Q: The target is bis(5'-adenosyl)-triphosphatase from Saccharomyces cerevisiae.

Target sequence: MNKPIYFSKFLVTEQVFYKSKYTYALVNLKPIVPGHVLIVPLRTTVLNLSDLTMPESQDYFKTLQLIHRFIKWQYKADSINVAIQDGPEAGQSVPHLHTHIIPRYKINNVGDLIYDKLDHWDGNGTLTDWQGRRDEYLGVGGRQARKNNSTSATVDGDELSQGPNVLKPDSQRKVRALTEMKKEAEDLQARLEEFVSSDPGLTQWL

Starting minibinder: QPIDLQDIINKMKGMNREEQRQYLRDLIKWLKKDGISMEDPTDEEMDEAFDGLEDPDDETEQLLMELVYPF

The two are predicted to dock like this:
Amino acid sequence: MNKPIYFSKFLVTEQVFYKSKYTYALVNLKPIVPGHVLIVPLRTTVLNLSDLTMPESQDYFKTLQLIHRFIKWQYKADSINVAIQDGPEAGQSVPHLHTHIIPRYKINNVGDLIYDKLDHWDGNGTLTDWQGRRDEYLGVGGRQARKNNSTSATVDGDELSQGPNVLKPDSQRKVRALTEMKKEAEDLQARLEEFVSSDPGLTQWL
Amino acid sequence: QPIDLQDIINKMKGMNREEQRQYLRDLIKWLKKDGISMEDPTDEEMDEAFDGLEDPDDETEQLLMELVYPF
């Protein structure tokens, strides 16, 4: 029987796919894109990055290194966003330090416009190929795609290039069923074991 | 006071509809007071989730998590 793991007040044990001494990684209830996972310290009273002790900070970054490499490998990402909204004024919606790991791709690279388009993304979309998923994500075109589309003239006055509220609240993203998250976490746990086995150098991050 | 979806389901099974709505409103209010950023659901949104409480399935869980879980 596993000890319960909490993200703030929420029981998330079945969403966790990796746990170290002070840190865990979990699948997201409302992922922005496939592979959007969270890294969280086990101690629920850690609110901000500066609340981590030195041993916790070292372990947190080791976990970040492992999970960054794993997500890039697993989801074939070209790049990764690593983001902390460190406090409520920075947009922290849950009072517990967490780091977002978000895969990004050269095809349909939206640059800063990904935030404008996230409400069109649906976690239930097809996964037959990454290009098909990025086409469904189309409303979140990159800076280059944005420039190319600016001449289309068909606008609703909501160009999504609009200001600071470019990132939609989590409440506008679709929620996945608990069984889907549990299955994903189990699959990612198995894939992480495979990933570490494939490269002996990865054990230094465990 | 950990939040566990199954505990929430079990508590609401014994309530009538207005009690279920009030329980969920109180829970959300408590979460907001504790610093969780979230929106208030409409009665219609809550009722849709509550319709499945007698025999909970994946859709019932999904709807309830959408109302209560902020992440």

A: All structures and binding outcomes here are computed predictions, with no measurements behind them.

Q: Binder D58, in helix 4, rests against target A177 and hydrogen-bonds to T179. How does D58->E affect recognition?

A: Predicted recognition is essentially the same, so the parent stays. The longer acid meets target V175 instead, and contacts gained and lost elsewhere may cancel out.

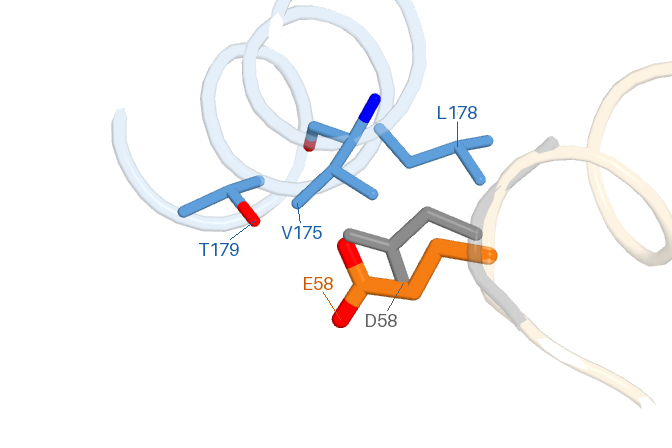
D58->E is shown with target V175, L178 and T179, with the old side chain gray, the new orange and target residues blue. In every panel, a dashed line is a polar contact in that particular model; some don't hold up in repeat predictions, and the text doesn't count them.

Q: Binder N10 and M12, in helix 1, lack steady target contacts, while loop residue P70 lies against target F10 and V94. What is the impact of N10->D, M12->L and P70->Q?

A: Negligible, by prediction, and none is kept. The candidate cannot be placed reliably, so contacts offer no explanation.

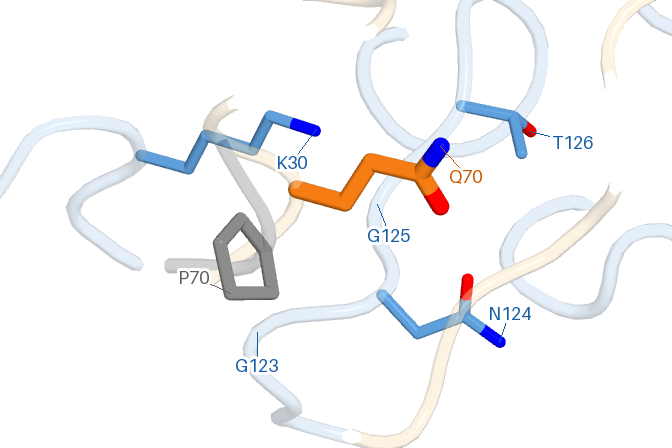
P70->Q is shown with target K30 and G123 through T126.

Q: Binder K11 has no steady partner, and L31, in helix 2, touches target F10. What happens to affinity with K11->A and L31->M?

A: Predicted affinity holds steady, and the parent stays. The binding geometry is too uncertain to tell whether methionine preserves that contact.

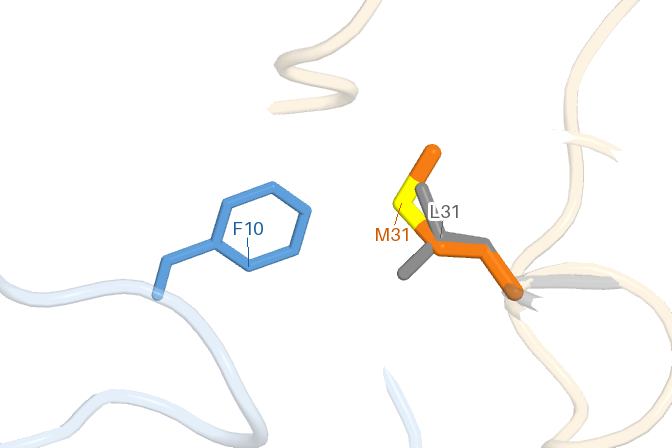
L31->M is shown with target F10.

Q: Binder M65, in helix 4, contacts target L29, V175, A177 and L178, and loop residue Y69 meets target F10 and L29. Would M65->A with Y69->W mature affinity?

A: Yes, slightly, in the prediction, and this becomes the parent. Alanine only grazes the target, while W69 keeps both partners and adds a backbone hydrogen bond to target K30. An accompanying shift in pose may help, but neither substitution can be credited alone.

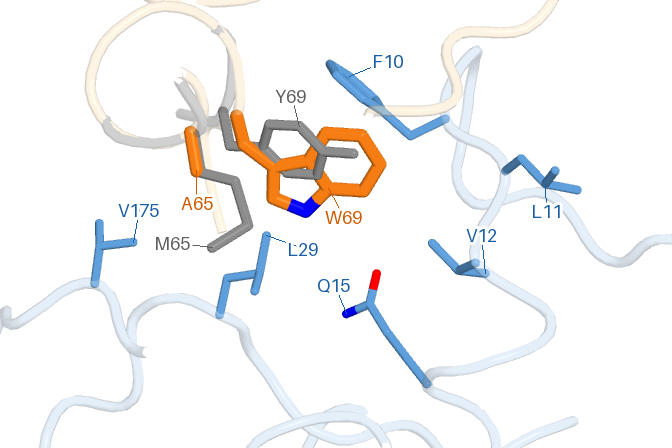
Y69->W and M65->A are shown with target residues including F10, L29 and V175.

Q: Binder E34 would replace a helix 2 aspartate salt-bridged to target K9; binder D58 touches target A177, and W69 meets target F10, L29 and K30. Do D34->E, D58->E and W69->Y strengthen, weaken or preserve binding?

A: They strengthen predicted binding, and all carry forward. E34 keeps the bridge, E58 hydrogen-bonds to target T179, and tyrosine retains tryptophan's contacts. The binder repositions so that its E48 and D57 engage target R143, a plausible source of the joint gain.

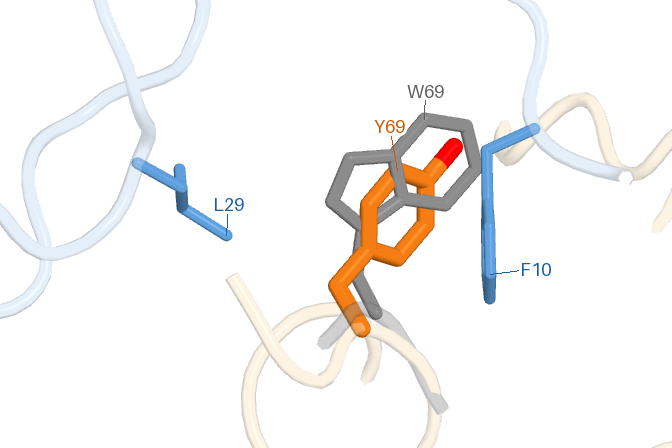
W69->Y is shown with target F10 and L29.

Q: Binder G52, in helix 3, brushes target R143. E66, in helix 4, contacts target W130 and salt-bridges to R133, and binder P70 meets target F10 and V94. How do G52->D, E66->D and P70->N affect recognition?

A: Predicted recognition suffers greatly, so the parent stays. No reliable pose emerges. Shortening the acid or losing proline's rigid, nonpolar ring might contribute, but the effects cannot be separated.

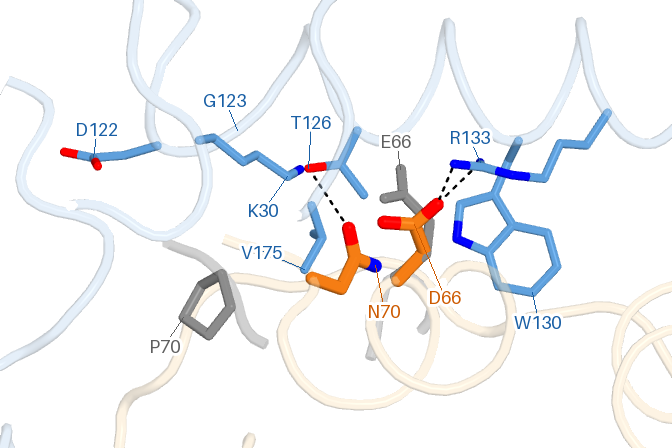
E66->D and P70->N are shown with target residues including G123, W130 and R133.

Q: Binder loop residues I36 and P70 both touch target F10 and V94, and I36 also reaches target P95. How would you describe the impact of I36->M with P70->W?

A: Strongly negative, by prediction, and the pair is dropped. Tryptophan may be too bulky for proline's place, though there is no dependable pose to confirm it.

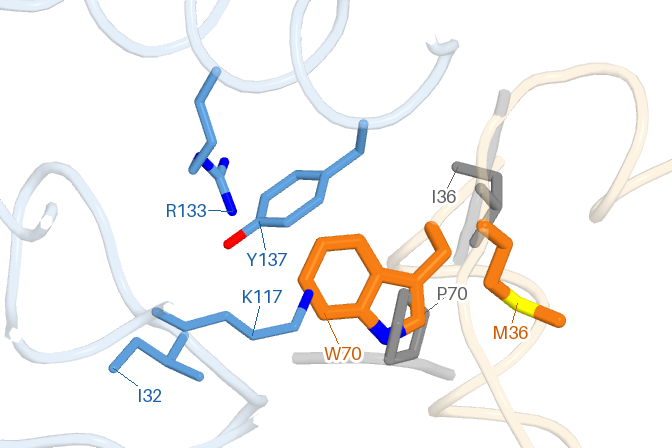
P70->W and I36->M are shown with target I32, K117, R133 and Y137.

Q: Binder P2, in the opening loop, touches target Y6, A65 grazes target L29, and E66 meets target W130 and R133. What happens to affinity with P2->I, A65->M and E66->M?

A: Predicted affinity rises slightly, giving a new parent. I2 still touches target Y6, M65 reaches target L29, A177, L178 and M181, and M66 lies along target W130, R133, R134 and Y137. Together, the broader nonpolar contacts may outweigh the lost salt bridge.

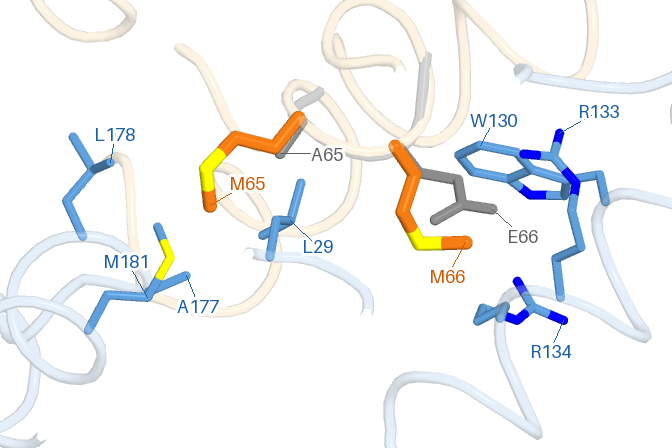
E66->M and A65->M are shown with target residues including L29, W130, R133 and L178.

Q: Binder I36 still sits against target F10, V94 and P95. Would I36->M alone be affinity-maturing?

A: Yes, it matures predicted affinity and is kept. Methionine retains those partners and adds target K9 as the pose shifts, while binder F71 gains target V94. A flexible nonpolar chain probably fits this patch better. That points to P70->W as the earlier pair's problem, although the parent differs.

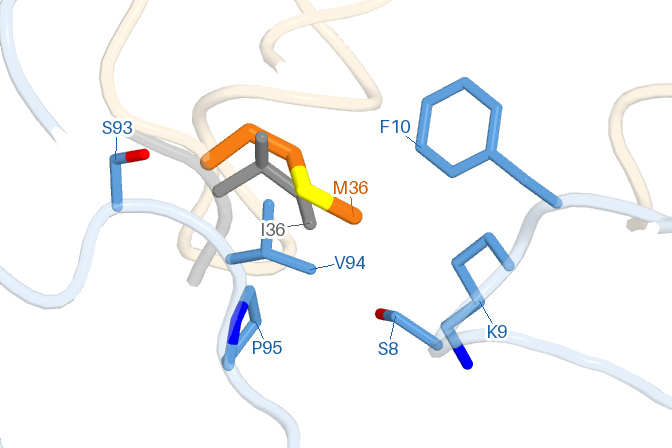
I36->M is shown with target residues including K9, F10, V94 and P95.

Q: Binder I2 touches target Y6, E61 in helix 4 touches target L178, and P70 meets target F10 and V94. What is your estimate for I2->E, E61->Q and P70->Q?

A: They weaken predicted binding sharply and are discarded. Making two nonpolar contacts polar could be costly, but the placement is uncertain, and P70->Q also appears in an earlier neutral candidate.

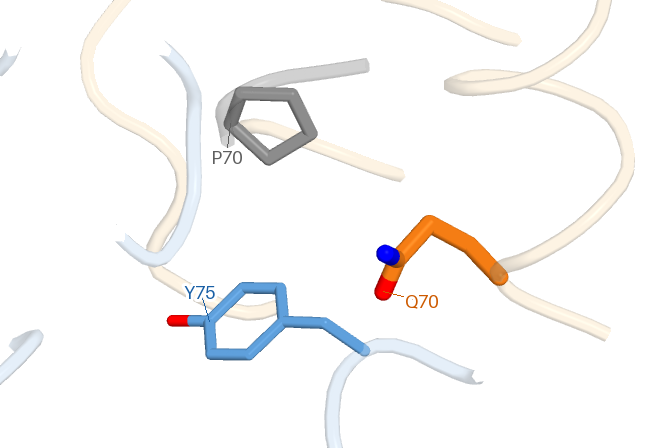
P70->Q is shown with target Y75.

Q: Binder Q6, in helix 1, makes no lasting target contact. What does Q6->R do to recognition?

A: Predicted recognition improves, and this becomes the parent. Arginine forms a salt bridge with target E14 and leans on L178, so its charge and reach may both help. Gains elsewhere could also matter: binder E39 engages target N124 and G125, and binder D57 pairs with target R143.

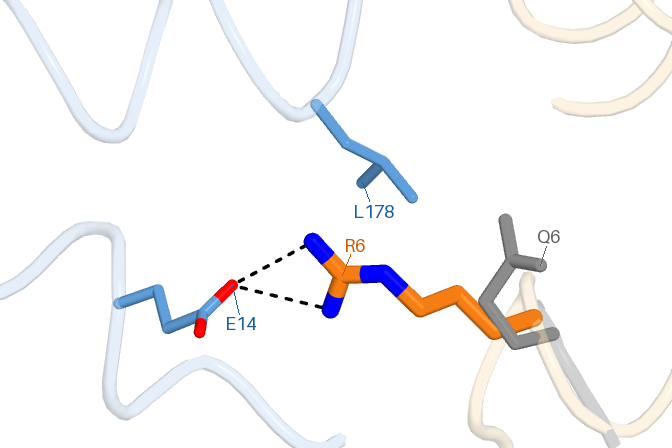
Q6->R is shown with target E14 and L178.

Q: Binder I3, in the opening loop, touches target F10 and makes backbone hydrogen bonds with K9 and L11. What is the impact of I3->L?

A: Strongly negative, as modelled, so isoleucine stays. Leucine keeps the same local contacts, which leaves the drop unexplained there. Binder E39 and L67 do lose hydrogen bonds to target N124, suggesting an indirect effect.

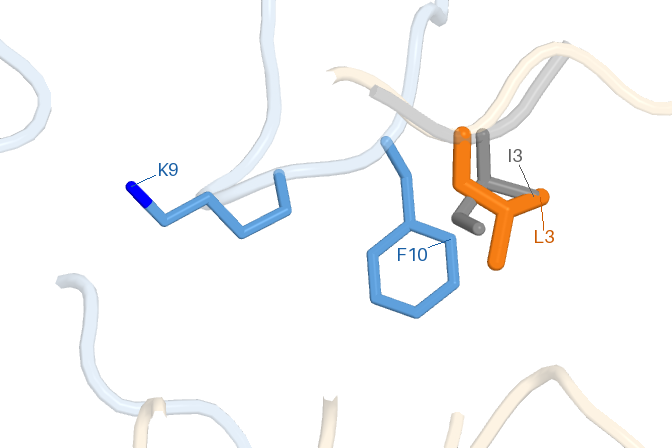
I3->L is shown with target K9 and F10.

Q: Binder R6 pairs with target E14 and contacts L178. What happens to affinity with R6->H?

A: Computed affinity holds steady, and arginine stays. Histidine loses the bridge and only skims target L178, but the binder resettles with new helix 4 contacts that may compensate. The bridge therefore seems dispensable.

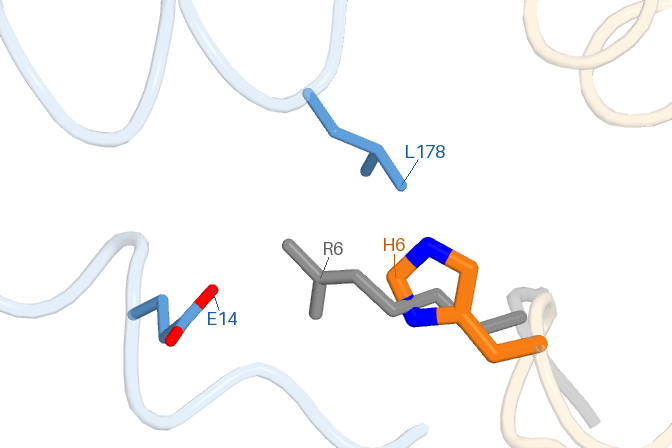
R6->H is shown with target E14 and L178.

Q: Binder V68, in helix 4, has only glancing contact with target F10. Would V68->K mature affinity?

A: No, it erodes predicted affinity severely and is dropped. There is no trustworthy pose, but a long, charged side chain may be poorly tolerated beside this nonpolar patch.

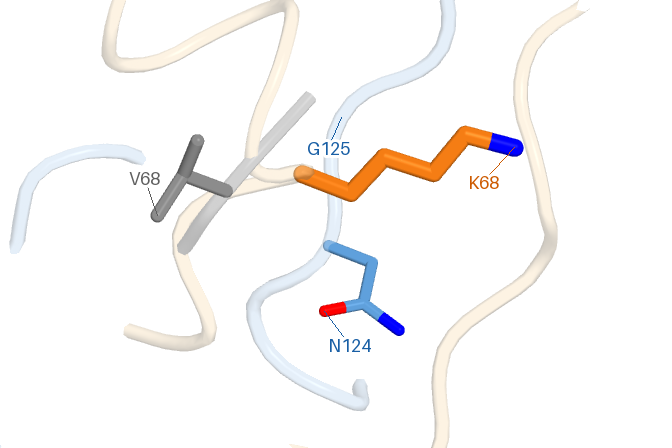
V68->K is shown with target N124 and G125.

Q: Binder Q62, in helix 4, touches target L138 and V175 and hydrogen-bonds to the latter's backbone. Does Q62->E strengthen, weaken or preserve binding?

A: It preserves predicted binding, and the parent stays. Glutamate still touches target V175 but loses the hydrogen bond and approaches the like charge of target E180. New bonds from binder E39 to target T126 and L127 may offset that.

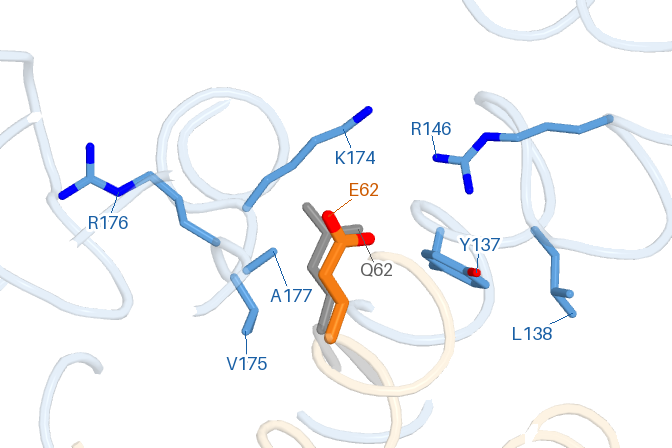
Q62->E is shown with target residues including L138, V175 and A177.

Q: Binder loop residue S37 pairs backbones with target S93, E61 hydrogen-bonds to the backbone of target L178, and L63 in helix 4 touches target L138. How do S37->L, E61->I and L63->F affect recognition?

A: Predicted recognition suffers greatly, and none is kept. In a shifted pose, L37 moves to target T126 and L127, I61 has no steady partner, and F63 meets target R133, R134 and Y137. Binder L31 and E34 also lose their packing against target F10 and K9, respectively. The new nonpolar contacts apparently cannot replace those lost.

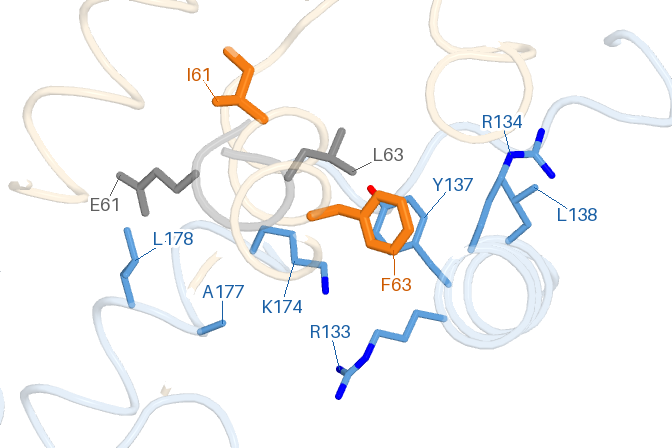
L63->F and E61->I are shown with target residues including R133, R134, Y137 and L178.

Q: Which design is best overall?

A: The parent established by Q6->R, which also carries P2->I, D34->E, I36->M, D58->E and E66->M. It is predicted to bind far better than the start, with moderate confidence in its interface.

Final sequence: QIIDLRDIINKMKGMNREEQRQYLRDLIKWLKKEGMSMEDPTDEEMDEAFDGLEDPDEETEQLLMMLVYPF

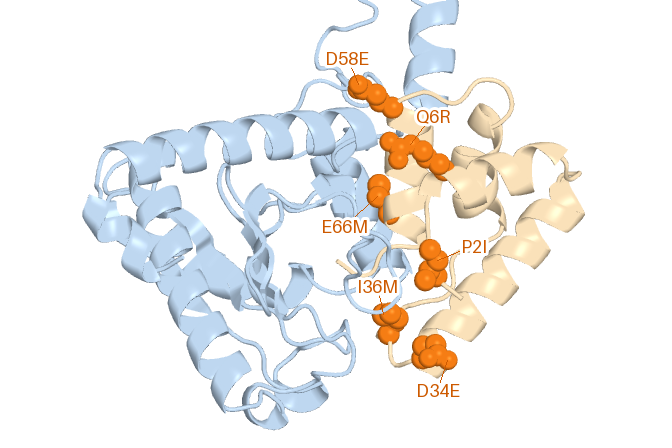
The whole final complex shows the target in pale blue and the binder in pale orange, with side chains that differ from the start as orange spheres.

Q: What does this target want from a binder?

A: The predictions favor nonpolar and aromatic side chains around target F10, supplied by binder I3, L31, M36, Y69, P70 and F71. Backbone hydrogen bonds flank this patch, from binder I3 to target K9 and L11 and from binder S37 to target S93. Binder M65 and M66 extend the packing to target L29 and W130, while binder acids E34, E48, D57 and E59 pair with target K9, R134, R143 and R146, respectively.

Single substitutions support methionine at binder position 36, isoleucine at 3 and arginine at 6, where histidine does about as well. The predictions argue against leucine at 3 and lysine at 68. Less certainly, because those substitutions come in groups, they also discourage replacing P70 or putting large nonpolar residues at 37, 61 and 63 together.